Researcher: The target is the GSKIP domain-containing protein from Smittium megazygosporum, and the binder is an 86-residue minibinder.

Target sequence: MQDLNEELENSLKDHSYGILGYRILQSDKESSPRAYVDLLEGVTLLLQISIRGYNTVEIESNGTDNAATGKIKVGSTYESLTALLRQNSGGFREKMYTELYSALEKVKNE

Starting binder sequence: MSEEEKIKKELKEPLKKLLALMGVDAEIAEKALEILFEAGLAIPMGEFIIEIVKENVEDSSEREKLIKEAKELVKKLKEEEAKANQ

A model of the two together, with the target as the first chain:
Amino acid sequence: MQDLNEELENSLKDHSYGILGYRILQSDKESSPRAYVDLLEGVTLLLQISIRGYNTVEIESNGTDNAATGKIKVGSTYESLTALLRQNSGGFREKMYTELYSALEKVKNE
Amino acid sequence: MSEEEKIKKELKEPLKKLLALMGVDAEIAEKALEILFEAGLAIPMGEFIIEIVKENVEDSSEREKLIKEAKELVKKLKEEEAKANQ
């Protein structure tokens, strides 16, 4: 059985350029691992990983942007952290599109 | 060549073809993926490309085959990354 705690940490590290930060929660329960994730738009998610995938358990707004908060789907499960962030974080989407676009434009201008 | 580098090399092929389904010239896609992989973005960009193709390209057997191939290789790359972090 893969260690879901290790997978959560590795996945968050892989996505660190597309979020403000994260803090993995320590738990001695037999519950699914969790982390707080600070999105680029100032919203904080309580994220959980299970054998089914990634889901948002809870939303904490660090600002007053109800539009960003209102688009986040609590309880929906995504097969990857990338899928979750793409669906729930406009800032993540923009940053990933910018990276892809910049690489394509760089090659085209060569 | 490390196992991670071998998997990354294999991963470029289905991602290149997925980008081609979105209208990106295959040679341009190949070189752009090299840039992104050198920046350390192979896993998140691989998954991102899968997701945008799912959203923007009509479902077809070719699309499904390429997505399956890319997902399997991303999974293998995550496993190799996990070994290196131990």
């Amino acid at each position: 059985m893969q260690d879901l705690n290790e997978e959560l940490e590795n996945s968050l590290k892989d996505h660190s350029y597309g979020i403000l930060g994260y803090r993995i929660l320590q738990s001695d329960k037999e519950s699914s691992p969790r982390a707080y994730v600070d999105l680029l738009e100032g919203v904080t998610l309580l994220l959980q990983i299970s054998i089914r995938g990634y889901n948002t358990v809870e939303i904490e707004s660090n600002g007053t942007d109800n539009a960003a908060t209102g688009k986040i789907k609590v309880g929906s499960t995504y097969e990857s952290l990338t899928a979750l962030l793409r669906q729930n974080s406009g800032g993540f989407r923009e940053k990933m599109y910018t990276e892809l676009y910049s690489a394509l434009e760089k090659v085209k201008n060569e | 060549m490390s196992e991670e580098e071998k998997i990354k090399k294999e991963l470029k092929e289905p991602l290149k073809k997925l980008l081609a389904l979105m209208g990106v010239d295959a040679e341009i896609a190949e070189k752009a993926l090299e840039i992104l992989f050198e920046a350390g973005l192979a896993i998140p960009m691989g998954e991102f490309i899968i997701e945008i193709v799912k959203e923007n390209v009509e479902d077809s057997s070719e699309r499904e085959k390429l997505i399956k191939e890319a997902k399997e290789l991303v999974k293998k790359l995550k496993e190799e990354e996990a070994k290196a972090n131990q």

Modeller: Every structure and every verdict here is a model's computed view of the interface; nothing has been measured at the bench.

Researcher: The first design combines A32Y on helix 2 with M45L on helix 3. Could the pair boost the binder's avidity for the target?

Modeller: No, it likely reduces binding, and by a large margin, so the start remains the best design so far. Ala32 sits against the target's Ala103 and Leu104, and Met45 against Met96, Glu99 and Leu100. After the change, the model can't place either new side chain with confidence. Tyrosine may simply be too big for alanine's spot, but the pair doesn't show which mutation does the harm.

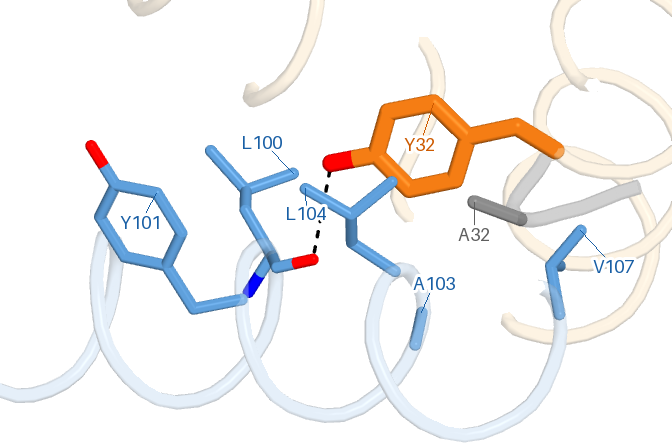
A32Y in close-up, with the old side chain gray, the new one orange and the target's residues, including Leu100, Ala103 and Leu104, blue. Here and below, any dashes link polar atoms that lie close in one sampled model; some don't hold up in repeat predictions, and the text doesn't count them.

Researcher: Next come I52L on helix 3 and E81R on helix 4. In which direction do they push binding?

Modeller: Nowhere, by the prediction; it stays about level, and the start is kept. Leu52 rests on the target's Tyr97 just as Ile52 does. Glu81 lies near Asp14, negative beside negative, while Arg81 forms a salt bridge with Asp14 and touches Asn10. That looks like better chemistry, yet the contacts don't say why it brings no gain.

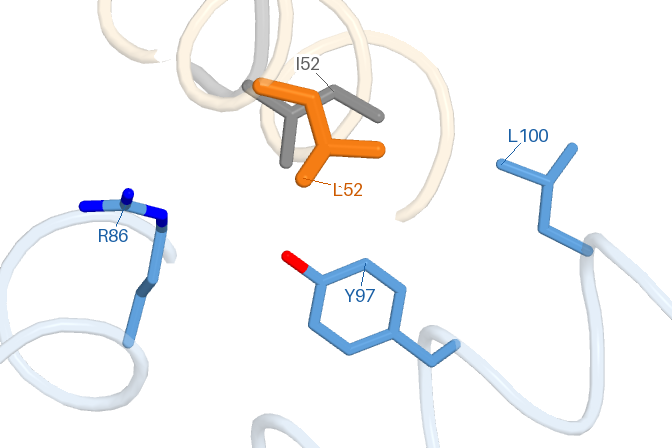
I52L in close-up, with the target's Arg86, Tyr97 and Leu100.

Researcher: Now K31R on helix 2 with N56K on helix 3. Does this weaken the interaction between binder and target?

Modeller: No, the interaction is predicted to tighten, and this becomes the best design so far. Lys31 only packs against the target's Val107; Arg31 keeps that contact and adds a salt bridge with Glu110. Residue 56 merely grazes Tyr97 before and after. The new charge pairing is a plausible reason for the gain, though N56K isn't tested apart from it.

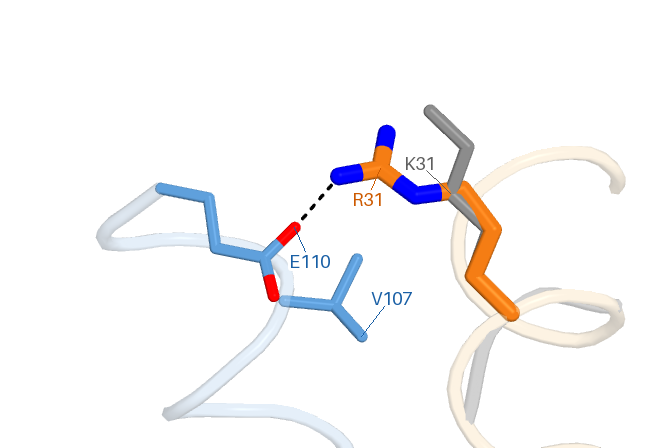
K31R in close-up, with the target's Val107 and Glu110.

Researcher: On that background, F48Y on helix 3 comes with E81A on helix 4. How would you characterise the binding outcome?

Modeller: Impaired binding, predicted to be far weaker; the best design so far stands. Phe48 lies against the target's Arg86, Met96 and Tyr97. Tyr48 keeps the first two, loses Tyr97 and picks up Thr82 and Phe92. Ala81 has no lasting contact. Tyrosine is still aromatic, so its added polar hydroxyl may be what suits this greasy spot poorly, but E81A could contribute.

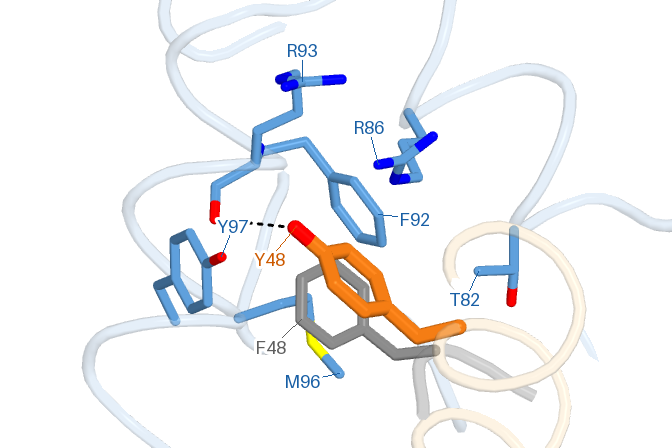
F48Y in close-up, with the target's Thr82, Arg86, Phe92, Arg93, Met96 and Tyr97.

Researcher: Two helix 2 mutations follow, A32G and L36H. Could they boost the binder's avidity?

Modeller: No, they likely reduce binding, again by a lot, and are dropped. Ala32 covers the target's Ala103 and Leu104; Leu36 covers Glu99, Leu100 and Ala103. Neither replacement gets a position the model trusts. Glycine offers no side chain and histidine is more polar than leucine, so a loss of greasy contact is a reasonable guess, with the blame unassigned.

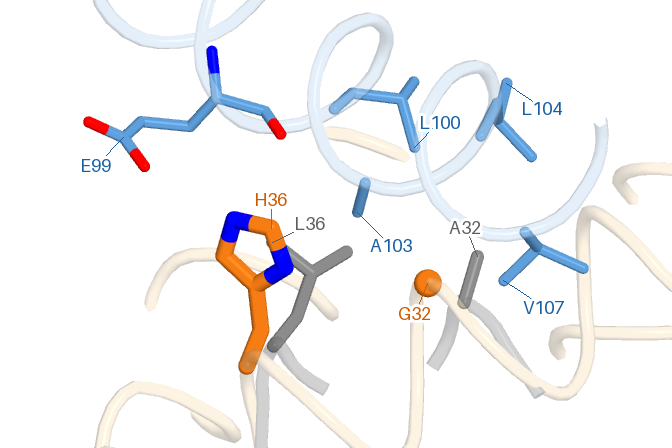
L36H and A32G, laid onto the earlier design's pose, with the target's Glu99, Leu100, Ala103, Leu104 and Val107.

Researcher: Positions 52 and 81 come up again, this time as I52E and E81K. In which direction do they push binding?

Modeller: Upward, according to the model, and this is the new best design so far. Ile52 touches only the target's Tyr97, whereas Glu52 forms salt bridges with Arg86 and Arg93. Lys81 pairs with Asp14, where Glu81 sat like against like. Elsewhere, Glu55 also reaches Arg93 and Leu19 now meets Leu100. Opposite charges probably help, and since E81R with I52L stays level, Glu52 is the likelier contributor, though not a proven one.

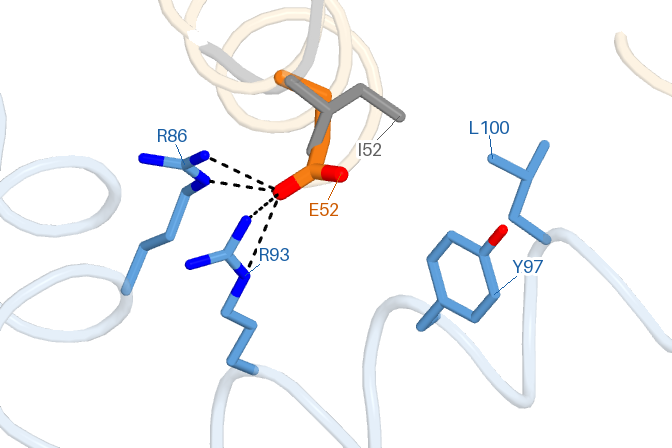
I52E in close-up, with the target's Arg86, Arg93, Tyr97 and Leu100.

Researcher: The next design has L19A on helix 1 and K78N on helix 4. Does it weaken the interaction?

Modeller: Yes, the model expects it to weaken the interaction greatly, so the best design so far is unchanged. Leu19 packs against the target's Leu100; Ala19 has no steady contact. Lys78 only brushes Ser80, and Asn78 loses even that. Met22 moves onto Tyr97, Leu100 and Tyr101, but Leu36 lets go of Glu99 and Leu100. Alanine may be too short to hold this corner.

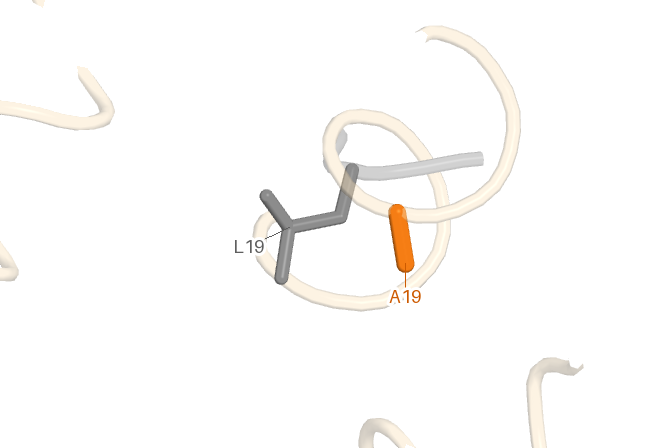
L19A in close-up, the old binder laid onto the new pose; no target residue is close enough to be drawn.

Researcher: Position 19 again, now L19E, together with A82E on helix 4. How would you characterise the binding outcome?

Modeller: Impaired binding, with a large predicted loss; the mutations aren't kept. Glu19 has no steady contact in place of Leu19's hold on the target's Leu100. Ala82 grazes Glu6 and Asn10, and Glu82 touches nothing lasting. Leu36 again loses Glu99 and Leu100. A charge suits a greasy neighbour like Leu100 badly, and another acid near Glu6 may not help either.

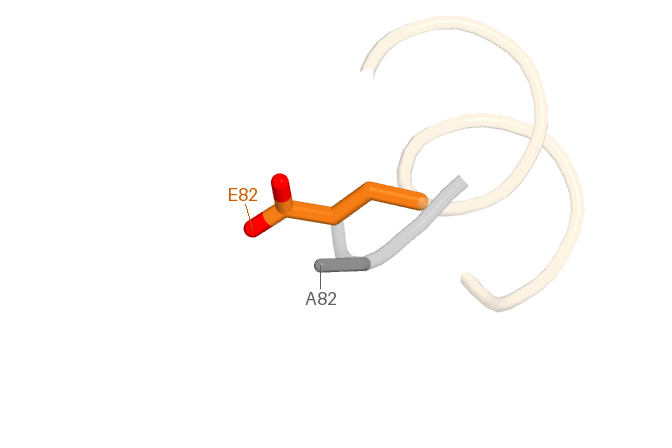
A82E in close-up, the old binder laid onto the new pose; no target residue is close enough to be drawn.

Researcher: What about F48I on helix 3 and K71L on helix 4? Could they boost the binder's avidity?

Modeller: No, they likely reduce binding severely, and the best design so far holds. Phe48 now touches the target's Arg86, Arg93, Met96 and Tyr97. Ile48 keeps all but Arg93 and adds Thr82. Leu71 gives up the salt bridge between Lys71 and Glu79. Isoleucine is greasy but lacks the flat aromatic ring, which may matter here; the lost charge pair is the other suspect.

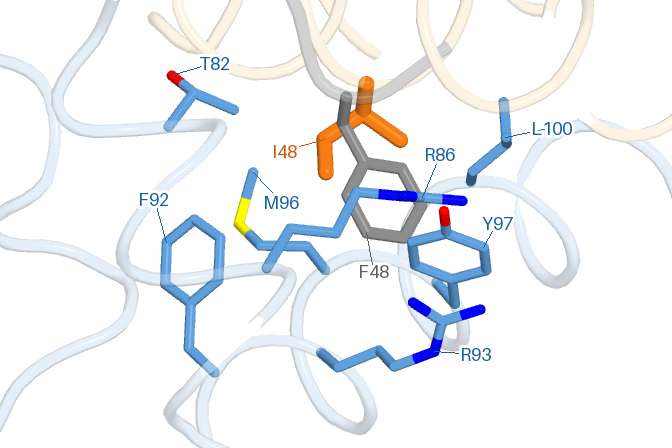
F48I in close-up, with the target's Thr82, Arg86, Phe92, Arg93, Met96, Tyr97 and Leu100.

Researcher: R31Y on helix 2 is paired with M45P on helix 3. In which direction does that push binding?

Modeller: Downward, and far, by the prediction; neither mutation is carried forward. Tyr31 still packs on the target's Val107 but can't keep the salt bridge with Glu110. Pro45 touches only Met96, where Met45 also covers Glu99 and Leu100. A lost charge and a shorter side chain both fit the drop, and the design doesn't separate them.

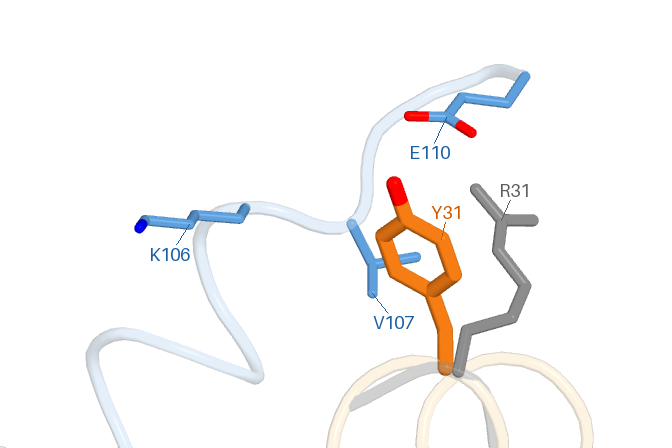
R31Y in close-up, with the target's Lys106, Val107 and Glu110.

Researcher: Now I43T and E52W, both on helix 3. Does this weaken the interaction?

Modeller: Yes, it is predicted to weaken it a great deal, leaving the best design so far in place. Trp52 packs on the target's Arg86, Tyr97 and Leu100, but the salt bridges from Glu52 to Arg86 and Arg93 are gone, as is Glu55's to Arg93. Ile43 barely meets Asp14, and Thr43 has no steady contact. Trading a negative charge for bulk beside two arginines is the likelier problem.

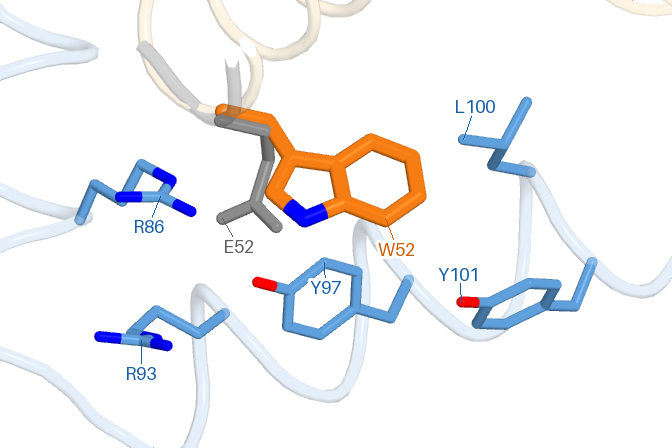
E52W in close-up, with the target's Arg86, Arg93, Tyr97, Leu100 and Tyr101.

Researcher: Two tryptophans on helix 3 come next, P44W and E55W. How would you characterise the binding outcome?

Modeller: Impaired binding, much weaker in the model's view, so both are set aside. Pro44 rests on the target's His15 and Tyr17; Trp44 keeps Tyr17 and spreads over Met96, Glu99 and Leu100. Trp55 packs on Arg86 and Gln87, without Glu55's salt bridges to Arg86 and Arg93. More surface is touched, yet the lost charge and added bulk may cost more.

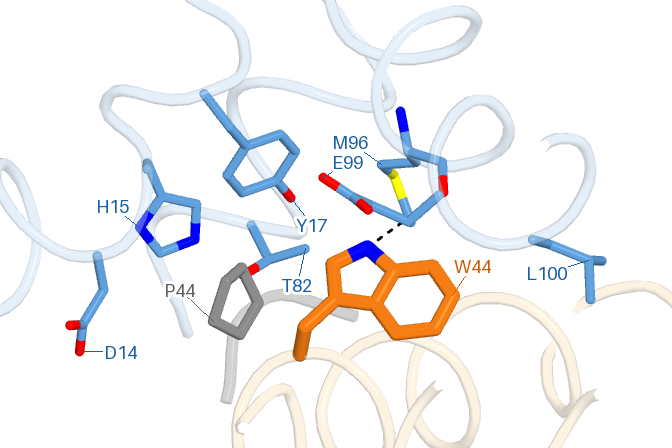
P44W in close-up, with the target's Asp14, His15, Tyr17, Thr82, Met96, Glu99 and Leu100.

Researcher: A milder pair, at least in size: L19V on helix 1 and A29I on helix 2. Could it boost the binder's avidity?

Modeller: No, it likely reduces binding, and strongly, so Leu19 and Ala29 stay. Val19 only skims the target's Leu100, and residue 29 grazes Leu104 either way. Met22 gains Tyr97 and Leu100, but Leu36 loses Glu99 and Leu100. Valine is shorter than leucine, which may be enough to lose the grip, though A29I isn't cleared.

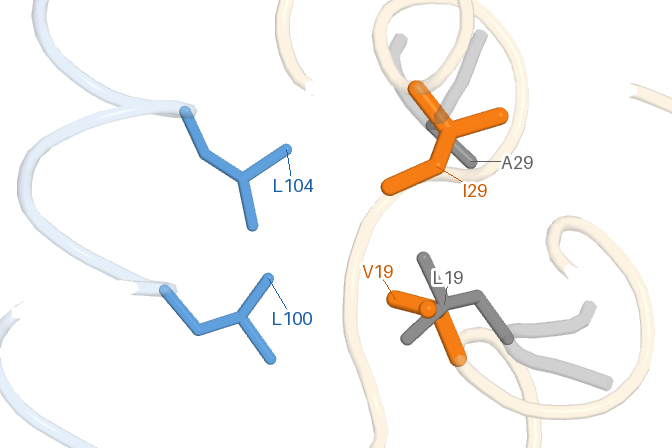
L19V and A29I in close-up, with the target's Leu100 and Leu104.

Researcher: Helix 2 again, with A32R and I35P. In which direction do they push binding?

Modeller: Downward, by a plain predicted margin, and the best design so far is kept. Arg32 only skims the target's Leu100, Tyr101 and Glu105, while Ala32 packs on Ala103 and Leu104. Pro35 loses Ile35's contacts with Ala103 and Lys106, and Arg31 drops both Val107 and Glu110. Proline tends to disturb a helix, which might explain the wider losses.

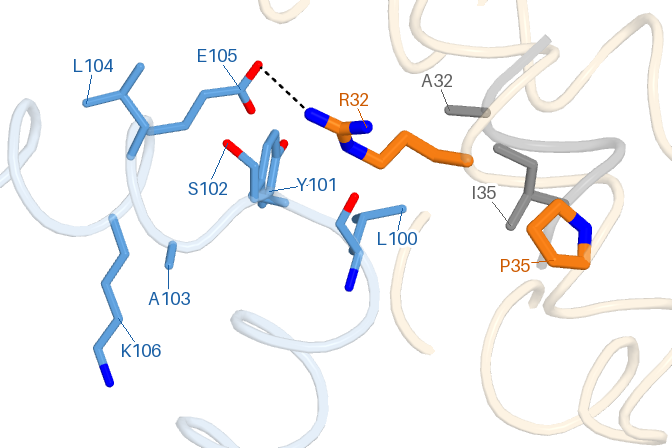
A32R and I35P in close-up, with the target's Leu100, Tyr101, Ser102, Ala103, Leu104, Glu105 and Lys106.

Researcher: F48V and E52L sit together on helix 3. Does the design weaken the interaction?

Modeller: Yes, a large weakening is predicted, and neither mutation is kept. Val48 holds only the target's Met96, out of Phe48's four partners. Leu52 packs on Met96 and Tyr97 but gives up the salt bridges with Arg86 and Arg93. Glu51 does gain one with Arg86. The smaller side chain and the missing charge are both credible causes.

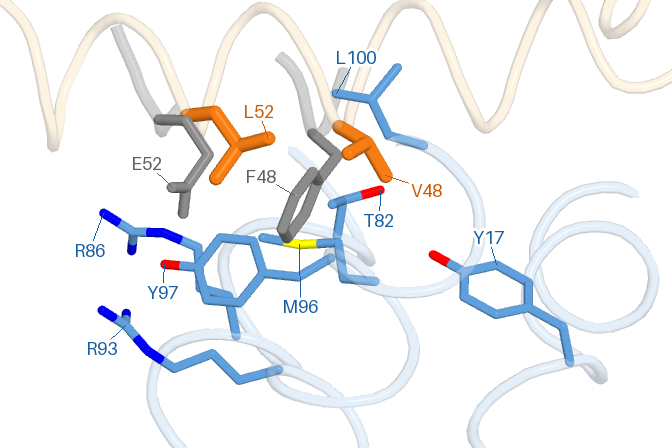
F48V and E52L in close-up, with the target's Tyr17, Thr82, Arg86, Arg93, Met96, Tyr97 and Leu100.

Researcher: And I35D on helix 2 with K71L on helix 4: how would you characterise the binding outcome?

Modeller: Unchanged binding, or close to it, as predicted; the best design so far isn't replaced. Asp35 loses the target's Ala103 and Lys106 and lies near Glu110, like charge to like. Leu71 drops the salt bridge with Glu79. Ile28 gains Leu104 and Ile49 gains Leu100, which may offset this, but the contacts don't really settle it.

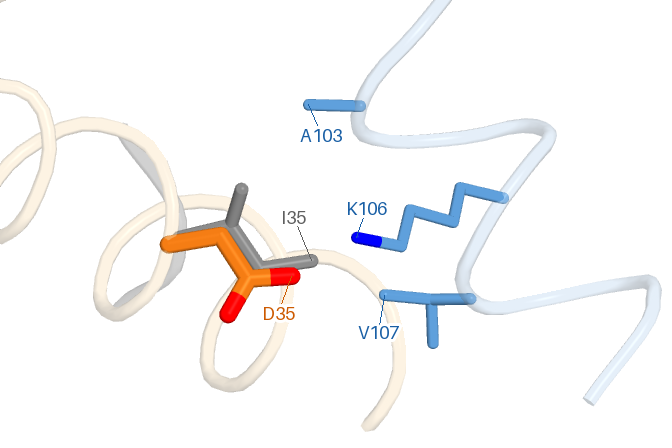
I35D in close-up, with the target's Ala103, Lys106 and Val107.

Researcher: Which design ends up best overall?

Modeller: The one carrying K31R, N56K, I52E and E81K. It is predicted to bind far better than the start, with a confidently modelled interface.

Final binder sequence: MSEEEKIKKELKEPLKKLLALMGVDAEIAERALEILFEAGLAIPMGEFIIEEVKEKVEDSSEREKLIKEAKELVKKLKEEKAKANQ

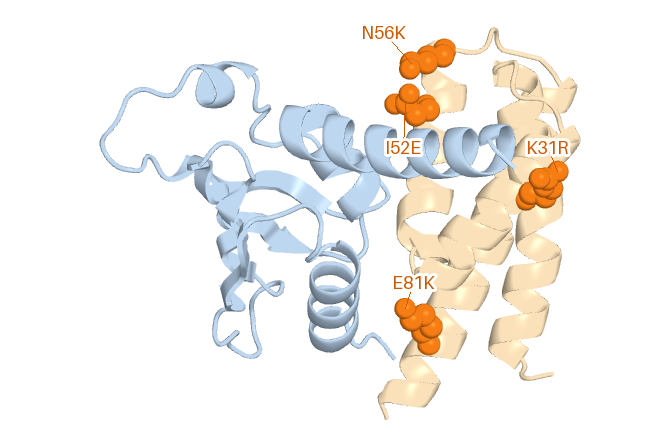
The whole final complex, target pale blue and binder pale orange, with the side chains that differ from the start as orange spheres.

Researcher: So what does this target want from a binder?

Modeller: The predictions favor a greasy core edged with matched charges. Leu19, Ala32, Leu36 and Met45 cover the stretch from the target's Met96 to Leu104. Leucine looks best at 19, since alanine, valine and glutamate all come with large losses. Position 32 seems to want small alanine, not glycine, arginine or tyrosine. Phe48 appears to need its plain aromatic ring, as tyrosine, isoleucine and valine all accompany poor results.

Around that core, acids at 52 and 55 suit Arg86 and Arg93, arginine at 31 suits Glu110, and a base at 81 suits Asp14, though that last pairing alone may add little. Lys71 and Ile35 look more forgiving, given the level result when both change, but proline at 35 is best avoided. So is swapping the acids at 52 or 55 for tryptophan. Most of these mutations are tested in pairs, so each lesson is a lead, not a rule.